# Editing an antibody Fv against a Dabb family protein

The surface this antibody Fv covers combines helical residues with neighbouring β-strands on a Dabb family protein from Balneolales. All structures and outcomes here are computed predictions, and none has been confirmed by experiment.

Target sequence: MILHSVFFYLKKDAPENTAEEMQKDIKEKLSKIDSVKTIWAGPPEGIDRDVVDNDYTMSLHAQFEDLAALQRYQSDPLHVAFVEKYKPAFQEIRVFDTRIS

Starting Fv: VH: DVQLVESGGGLVQPGGSRKLSCAASGFTFSNYEMHWVRQAPEKGLEWVAYISKDGSKKYYADTVKGRFTISRDNPKNTLFLQMTSLRSEDTAMYYCARFDNSGRSLLRGMDVWGAGTTVTVSS VL: DIQLTQSPASLAVSLGQRVTISCRASESVLNDFVLALQWYQQKPGQPPKLLIYAESNLHSGVPARFSGSGSGTDFSLNIHPVEEDDIAMYFCQQTVSPRGTFGGGTKLEIK

Computed backbone of the complex, before any changes:
């Protein structure tokens, strides 16, 4: 099983509600993709410790059965539409794929 | 200063062998995936080979597979391309390039290139 | 491997004009949330230089008169206004996987 974690760093000039709209679309649209076992999104907690990266704007965390399931998610029309809507706002993106039990 | 310097080019006969080197400086070499890219005279860029950060994964263009071997020596900050069974169509400028896939980026591509070294395969 | 087709193969424009260079991929270059499509400039006698990464992001130090755009398979590099310093070859590259292939190149000349 794969835990797919994505951290979005939005441009400074992105519309103020972009992160909230992304979170809503992750919950309502990406969650409907058949190969997604679980998915959630949220902003940084903001804990003020030197090792904590508080510079990202929104994160996405999803579980998939295997690599094939992750690939079906990435090519799904809902995923493609999400990228097309929000890519003008992306400054940086970090992706971590974790093997879980 | 971030720098890549290729060496080991020159004139070689068909069927011959050559080992290219790429010396890296000014950055943590072991944190970066590396590539070789070549350019034949008056032609475009052709991707040749890839090596992962730790050297465990290697990929080659079909045009060189079985003849070229990419390798790296992380303690010495050096990338290599071992070329064998050289053909006239291998005549090109050979560049080494750093790929920025540090996990903090939008896959920033080949952000640092060397000046290249020329391999000429001629009878 | 994903094939990239650039057009035009060459063009000549006057200083100050707008140039659009096209790159079409044989299949989608979407890698998760990133369009894995780069643009490079190569001036005569020099190695390539990264201009645009991830479809539309300017590499550090690249002038704002360069811009990238596109979607899944169809991409453009725009230069406006064109300056004499822009005489070069331009290449697109996909890096959906480590087998990063290039387009055939576009030669830009100034009239």
């Amino acid at each position: 099983m794969i835990l797919h974690s994505v951290f979005f760093y939005l441009k400074k000039d992105a519309p103020e509600n972009t992160a909230e709209e992304m979170q809503k679309d992750i919950k309502e649209k990406l969650s409907k993709i058949d190969s997604v076992k679980t998915i959630w999104a949220g902003p940084p907690e903001g804990i003020d410790r030197d090792v904590v990266d508080n510079d990202y704007t929104m994160s996405l965390h999803a579980q998939f059965e295997d690599l094939a399931a992750l690939q079906r998610y990435q090519s799904d029309p809902l995923h493609v539409a999400f990228v097309e809507k929000y890519k003008p706002a992306f400054q940086e993106i970090r992706v971590f794929d974790t093997r879980i039990s | 200063d971030v720098q890549l310097v290729e060496s080991g080019g020159g004139l070689v006969q068909p069927g011959g062998s050559r080992k290219l080197s790429c010396a890296a400086s000014g950055f943590t070499f072991s944190n970066y995936e590396m590539h070789w890219v070549r350019q034949a005279p008056e032609k475009g860029l052709e991707w040749v080979a890839y090596i992962s950060k730790d050297g465990s994964k290697k990929y080659y263009a079909d045009t060189v597979k079985g003849r070229f071997t990419i390798s790296r020596d992380n303690p010495k900050n050096t990338l290599f391309l071992q070329m064998t069974s050289l053909r006239s169509e291998d005549t090109a400028m050979y560049y080494c390039a750093r790929f920025d896939n540090s996990g903090r980026s939008l896959l920033r591509g080949m952000d640092v290139w060397g000046a290249g070294t020329t391999v000429t395969v001629s009878s | 491997d994903i094939q990239l087709t650039q057009s035009p193969a060459s063009l000549a424009v006057s200083l100050g004009q707008r140039v659009t260079i096209s790159c079409r991929a044989s299949e989608s270059v979407l890698n998760d949330f990133v369009l894995a499509l780069q643009w490079y400039q190569q001036k005569p006698g020099q190695p390539p230089k990264l201009l645009i990464y991830a479809e539309s992001n300017l590499h550090s130090g690249v002038p704002a008169r360069f811009s990238g755009s596109g979607s899944g398979t169809d991409f453009s590099l725009n230069i406006h206004p064109v300056e004499e310093d822009d005489i070069a070859m331009y290449f697109c590259q996909q890096t959906v996987s480590p087998r990063g292939t290039f387009g055939g190149g576009t030669k830009l000349e100034i009239k």

HC and LC mark the binder's heavy and light chains, and residues without either prefix belong to the target. Numbering is sequential along each chain rather than following an antibody scheme. Each round edits the parent sequence, the best design up to that point, and is compared with it.

## CDR-H3 on the strands and CDR-L1 among the helices

Note on round 1, HC S105T + HC R108P + LC L35Q: predicted binding drops sharply. In the parent, HC S105 grazes I93, HC R108 forms a salt bridge with E92, and LC L35 rests against K87. The variant cannot be placed reliably on the target. Proline removes the charge and restricts the backbone, which may distort CDR-H3, but the three effects cannot be separated.

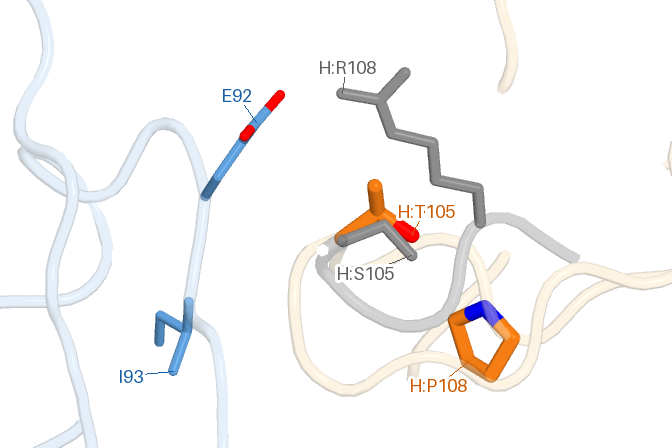
HC S105T + HC R108P near E92 and I93, with old side chains in gray, new ones in orange and target residues in blue. Dashes in these pictures mark polar contacts in a single prediction; the text counts only contacts that most of the models share.

In round 2, the sequence containing LC D32T + LC F33M is predicted to bind much more loosely. LC D32 hydrogen-bonds to H4 and Q74, while LC F33 sits in a largely hydrophobic pocket formed by V6, F8, H79, F82 and V83. No dependable complex emerges after the edits, possibly because flexible methionine fills this pocket less well than a flat ring.

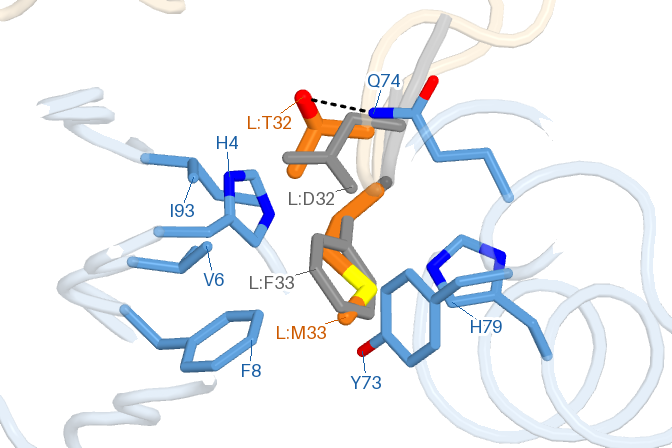
LC D32T + LC F33M with target residues including H4, F8, Q74 and H79.

The predicted affinity conferred by LC L30F + LC D32L + LC F33Y in round 3 trails that of the parent. LC F30 extends the leucine's contact with V83 to Q74 and H79, and LC L32 trades hydrogen bonds for packing against H4 and V95. LC Y33 hydrogen-bonds to H4 and Y73 but loses the phenylalanine's packing with F82 and V83. CDR-H3 also rearranges, gaining a backbone hydrogen bond to I93 and losing the E92 salt bridge. The enlarged CDR-L1 side chains may change how the Fv sits.

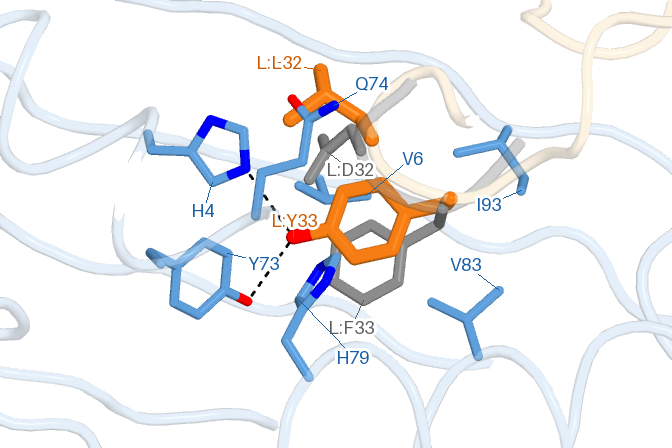
LC D32L + LC F33Y with target residues including H4, Y73, H79 and V83.

Note on round 4, HC R104N + LC F33Y: predicted binding goes up. HC R104 lies against the like-charged R94, whereas neutral asparagine only brushes I93 and R94. LC Y33 now keeps all the phenylalanine's packing while hydrogen-bonding to H4 and Y73. Reduced repulsion and a satisfied hydroxyl plausibly outweigh the loss of the salt bridge from HC R108 to E92 and the hydrogen bond from LC D32 to H4. Both edits enter the parent sequence.

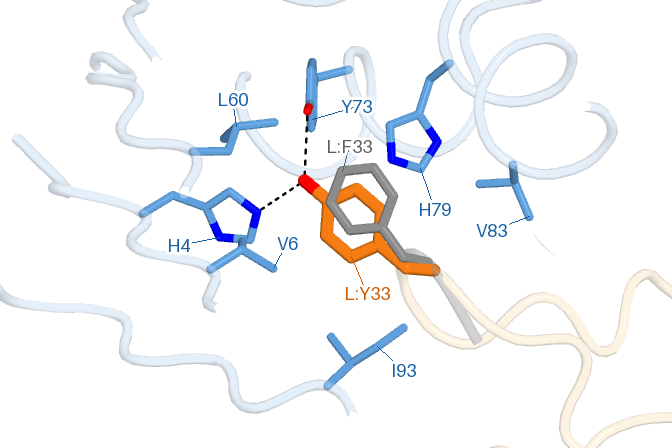
LC F33Y with target residues including H4, V6, Y73 and H79.

In round 5, the sequence containing HC G103D + HC L106M is predicted to bind more loosely. HC D103, like the glycine, only skirts R94. HC M106 adds E92 to the leucine's contact with I93, and the HC R108 salt bridge returns. These contacts do not explain the decline.

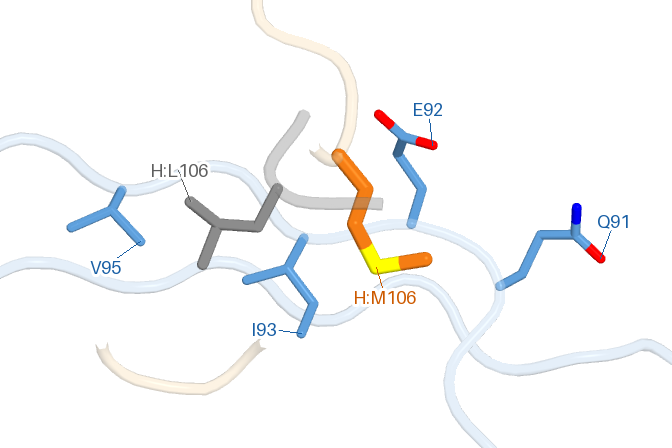
HC L106M beside Q91, E92, I93 and V95.

## CDR-L2 beside K87

The predicted affinity conferred by LC E55Q + LC N57V in round 6 falls far below that of the parent. LC E55 forms a salt bridge with K87, and LC N57 lies at the fringe of K11 and F90. The variant has no reliable binding geometry. Glutamine keeps the glutamate's shape without its charge, so the lost ion pair is a likely cause, although valine may contribute.

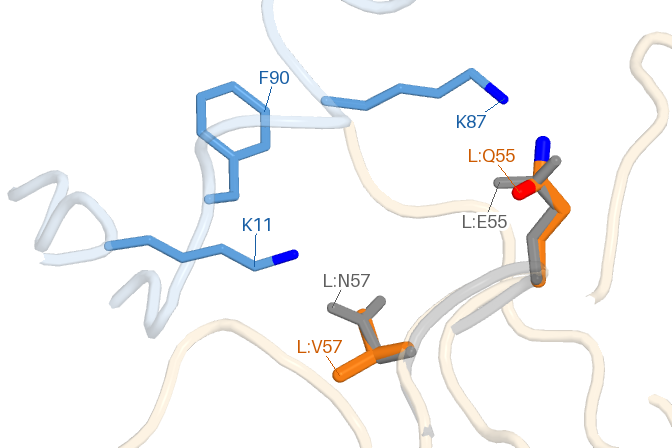
LC E55Q + LC N57V laid onto the earlier design's pose, with K11, K87 and F90.

## The CDR-L1 pocket and the CDR-H3 tip

Note on round 7, HC S105H + HC L107I + LC Y33L: predicted binding falls steeply. HC S105 lightly touches E92 and I93, HC L107 lies against Q91 and E92, and LC Y33 fills the pocket. The modelled complex becomes too uncertain to assign new contacts. Leucine is hydrophobic but supplies neither the ring nor the hydroxyl of tyrosine, which may account for part of the loss.

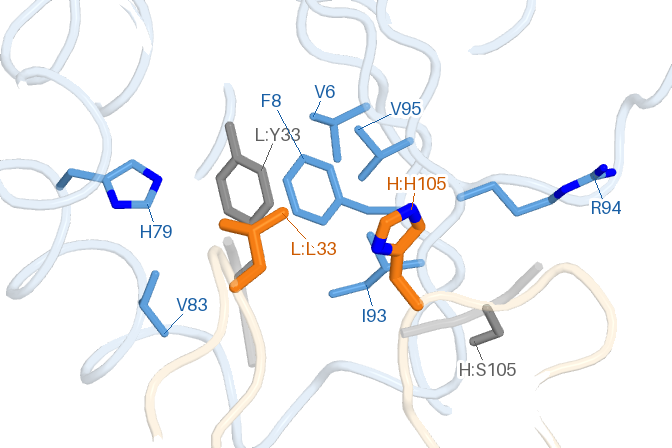
HC S105H + LC Y33L with target residues including V6, F8, H79 and I93.

In round 8, the sequence containing HC G103N + LC D32Y + LC Y33S is expected to bind far more weakly. HC G103 and LC D32 make only glancing contacts in the parent, and the variant finds no convincing placement. Serine probably leaves the pocket mostly empty, and a tyrosine one position earlier does not appear to compensate.

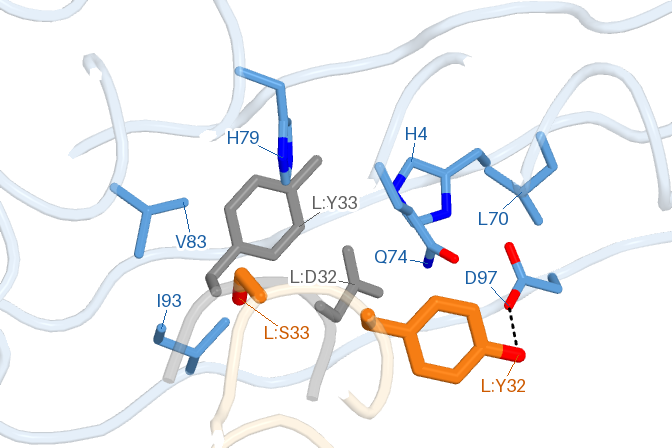
LC D32Y + LC Y33S with target residues including H4, Q74, H79 and V83.

The computed affinity conferred by HC L106T + LC Y33S in round 9 lies well below that of the parent. Both edits shrink side chains that pack against the target, HC L106 at I93 and LC Y33 in the pocket. Again no reliable complex forms, consistent with a need for nonpolar bulk at one or both sites.

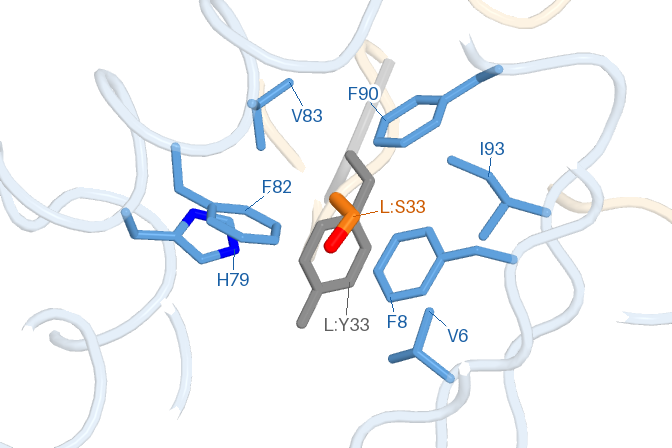
LC Y33S with target residues including V6, F8, H79, F82 and V83.

Note on round 10, HC S105R + HC L106G: predicted binding goes down substantially. Where serine makes only light contact, HC R105 packs against Y9 and E92 and forms a salt bridge with the target's D55. HC G106 gains a backbone hydrogen bond to E92 but gives up the leucine's packing on I93. The new polar contacts may not repay the lost hydrophobic surface and added loop flexibility.

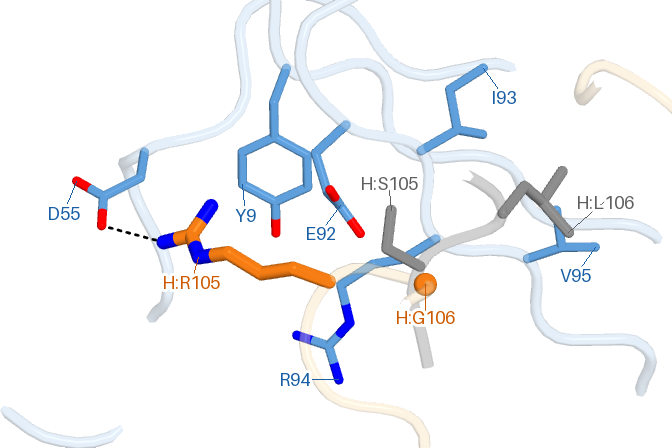
HC S105R + HC L106G with target residues including Y9, D55, E92 and I93.

## The helix face at E84 and K87

In round 11, the sequence containing HC D100E + LC L35Y + LC E55D is predicted to bind much more tightly. HC position 100 has no persistent target contact before or after. LC Y35 retains the leucine's packing on K87 and also packs against and hydrogen-bonds to E84, while the shorter LC D55 preserves the K87 salt bridge. Tyrosine seems suited to this charged helix face because its ring can lie along the side-chain stems while its hydroxyl meets a carboxylate. No edit is tested alone, and all three are carried forward.

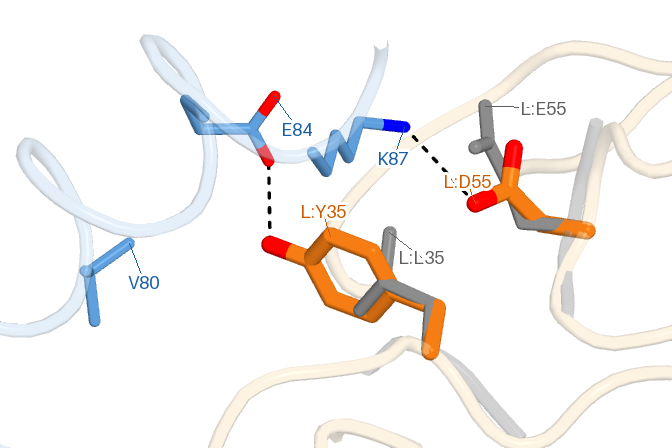
LC L35Y + LC E55D beside V80, E84 and K87.

## Contacts across CDR-H3, CDR-L1 and CDR-L2

The predicted affinity conferred by HC N104I + LC Y33R in round 12 trails that of the parent by a wide margin. HC N104 sits lightly against I93 and R94, and LC Y33 still occupies the pocket. The variant cannot be positioned with confidence, perhaps because burying arginine's charge among V6, F8 and F82 is costly.

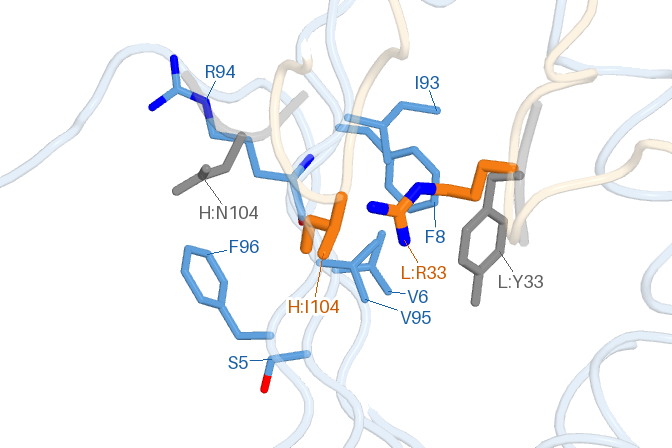
HC N104I + LC Y33R laid onto the earlier design's pose, with target residues including V6, F8, I93 and R94.

Note on round 13, LC D32E + LC D55S: predicted binding declines heavily. Unlike the lightly engaged aspartate, the longer LC E32 packs on V95, but it also brings its negative charge close to D97. LC S55 only grazes K87, so the salt bridge is gone. Added repulsion and lost attraction probably act together.

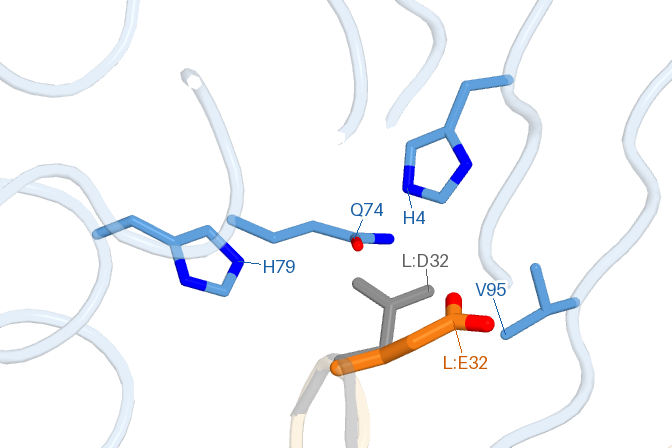
LC D32E beside H4, Q74, H79 and V95.

In round 14, the sequence containing HC L107T + LC L30T + LC Y33H is predicted to bind far more loosely. HC L107 has no stable contact in this parent, but LC L30 and LC Y33 both pack on V83. No trustworthy complex results. Threonine offers less nonpolar surface than leucine, and histidine, though aromatic, may be too small and polar for the pocket.

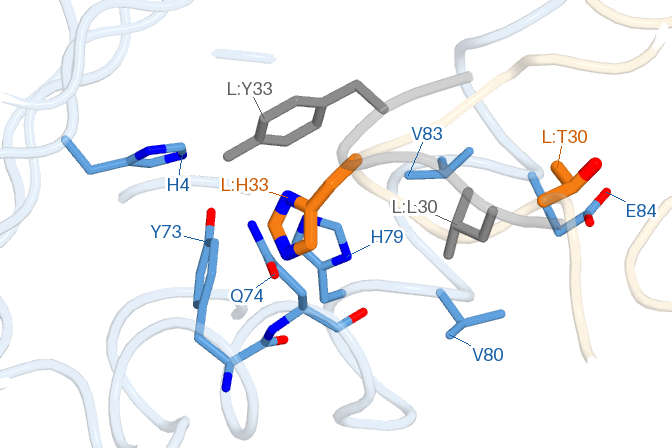
LC L30T + LC Y33H laid onto the earlier design's pose, with target residues including H4, Y73, H79 and V83.

The predicted affinity conferred by HC G109T + LC N57Y in round 15 exceeds that of the parent. LC Y57 hydrogen-bonds to the backbone of K87 and F90, where asparagine only brushes K11 and F90, so tyrosine's longer reach is a plausible contributor. Neither glycine nor threonine at HC position 109 holds a target contact, but HC S102 gains a backbone hydrogen bond to R94, and an indirect effect on CDR-H3 is possible. Both edits are retained.

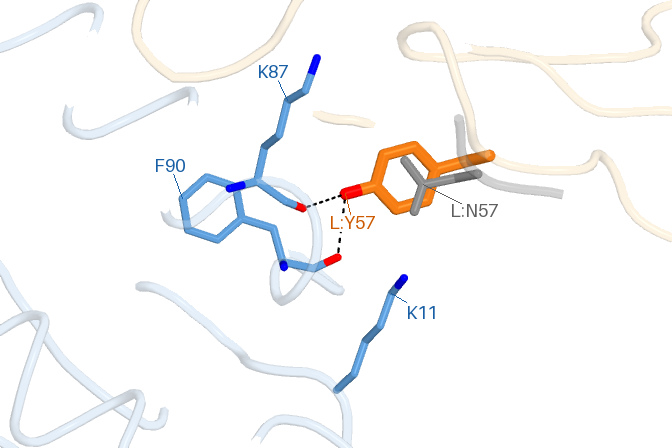
LC N57Y beside K11, K87 and F90.

Note on round 16, HC N104M + HC L106F: predicted binding drops greatly. In this parent, HC N104 packs on E92 and hydrogen-bonds to the I93 backbone, and methionine keeps only the packing. HC F106 contacts V95 in place of the leucine's F90 and Q91. Hydrogen bonds from HC S102 to R94 and from LC Y57 to K87 also disappear, as does LC Y33 packing on V83, suggesting a shift across the interface.

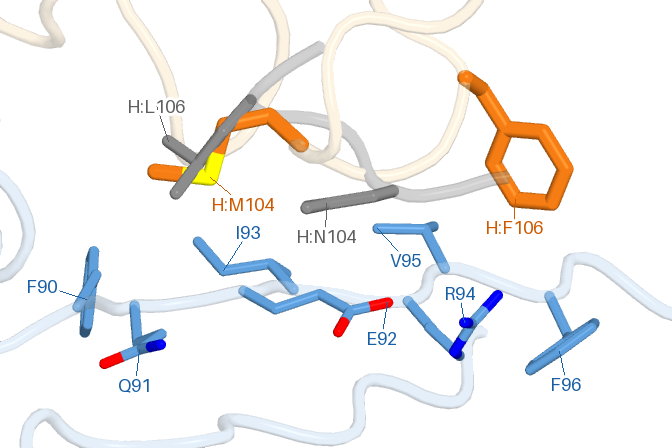
HC N104M + HC L106F with target residues including F90, Q91, E92, I93 and V95.

## The assembled interface

The best design is that of round 15, carrying HC D100E + HC R104N + HC G109T + LC F33Y + LC L35Y + LC E55D + LC N57Y. Its interface is modelled with confidence, and it is predicted to bind far more tightly than the starting Fv.

Final Fv: VH: DVQLVESGGGLVQPGGSRKLSCAASGFTFSNYEMHWVRQAPEKGLEWVAYISKDGSKKYYADTVKGRFTISRDNPKNTLFLQMTSLRSEDTAMYYCARFENSGNSLLRTMDVWGAGTTVTVSS VL: DIQLTQSPASLAVSLGQRVTISCRASESVLNDYVYALQWYQQKPGQPPKLLIYADSYLHSGVPARFSGSGSGTDFSLNIHPVEEDDIAMYFCQQTVSPRGTFGGGTKLEIK

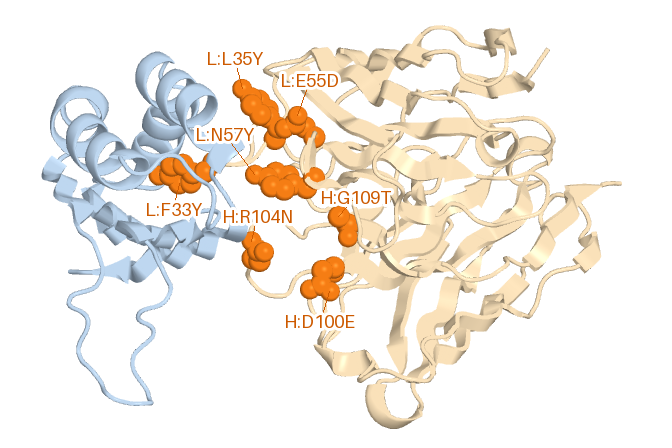
The whole final complex, with the target in pale blue, the binder in pale orange and side chains that differ from the start as orange spheres.

## What the predictions favor

Because the edits come in groups, each positional preference is an inference. The predictions favor tyrosine at LC position 33, with its ring among V6, F8, H79, F82 and V83 and its hydroxyl meeting H4 and Y73. Phenylalanine also fits, whereas every variant with a smaller, aliphatic or charged residue there fares much worse. Nearby, they favor keeping LC L30 against V83 and LC D32 unchanged.

Around K87, they favor an acidic residue at LC position 55, flanked by LC Y35 reaching E84 and LC Y57 reaching the backbone of K87 and F90. Along the strand, they favor the compact polar HC N104 and HC S105 hydrogen-bonding to the I93 backbone, with HC L106 against F90 and Q91.

The changes to avoid are emptying the pocket, removing the charge opposite K87, placing like charges near R94 or D97, and enlarging the CDR-H3 tip, even where this adds contacts.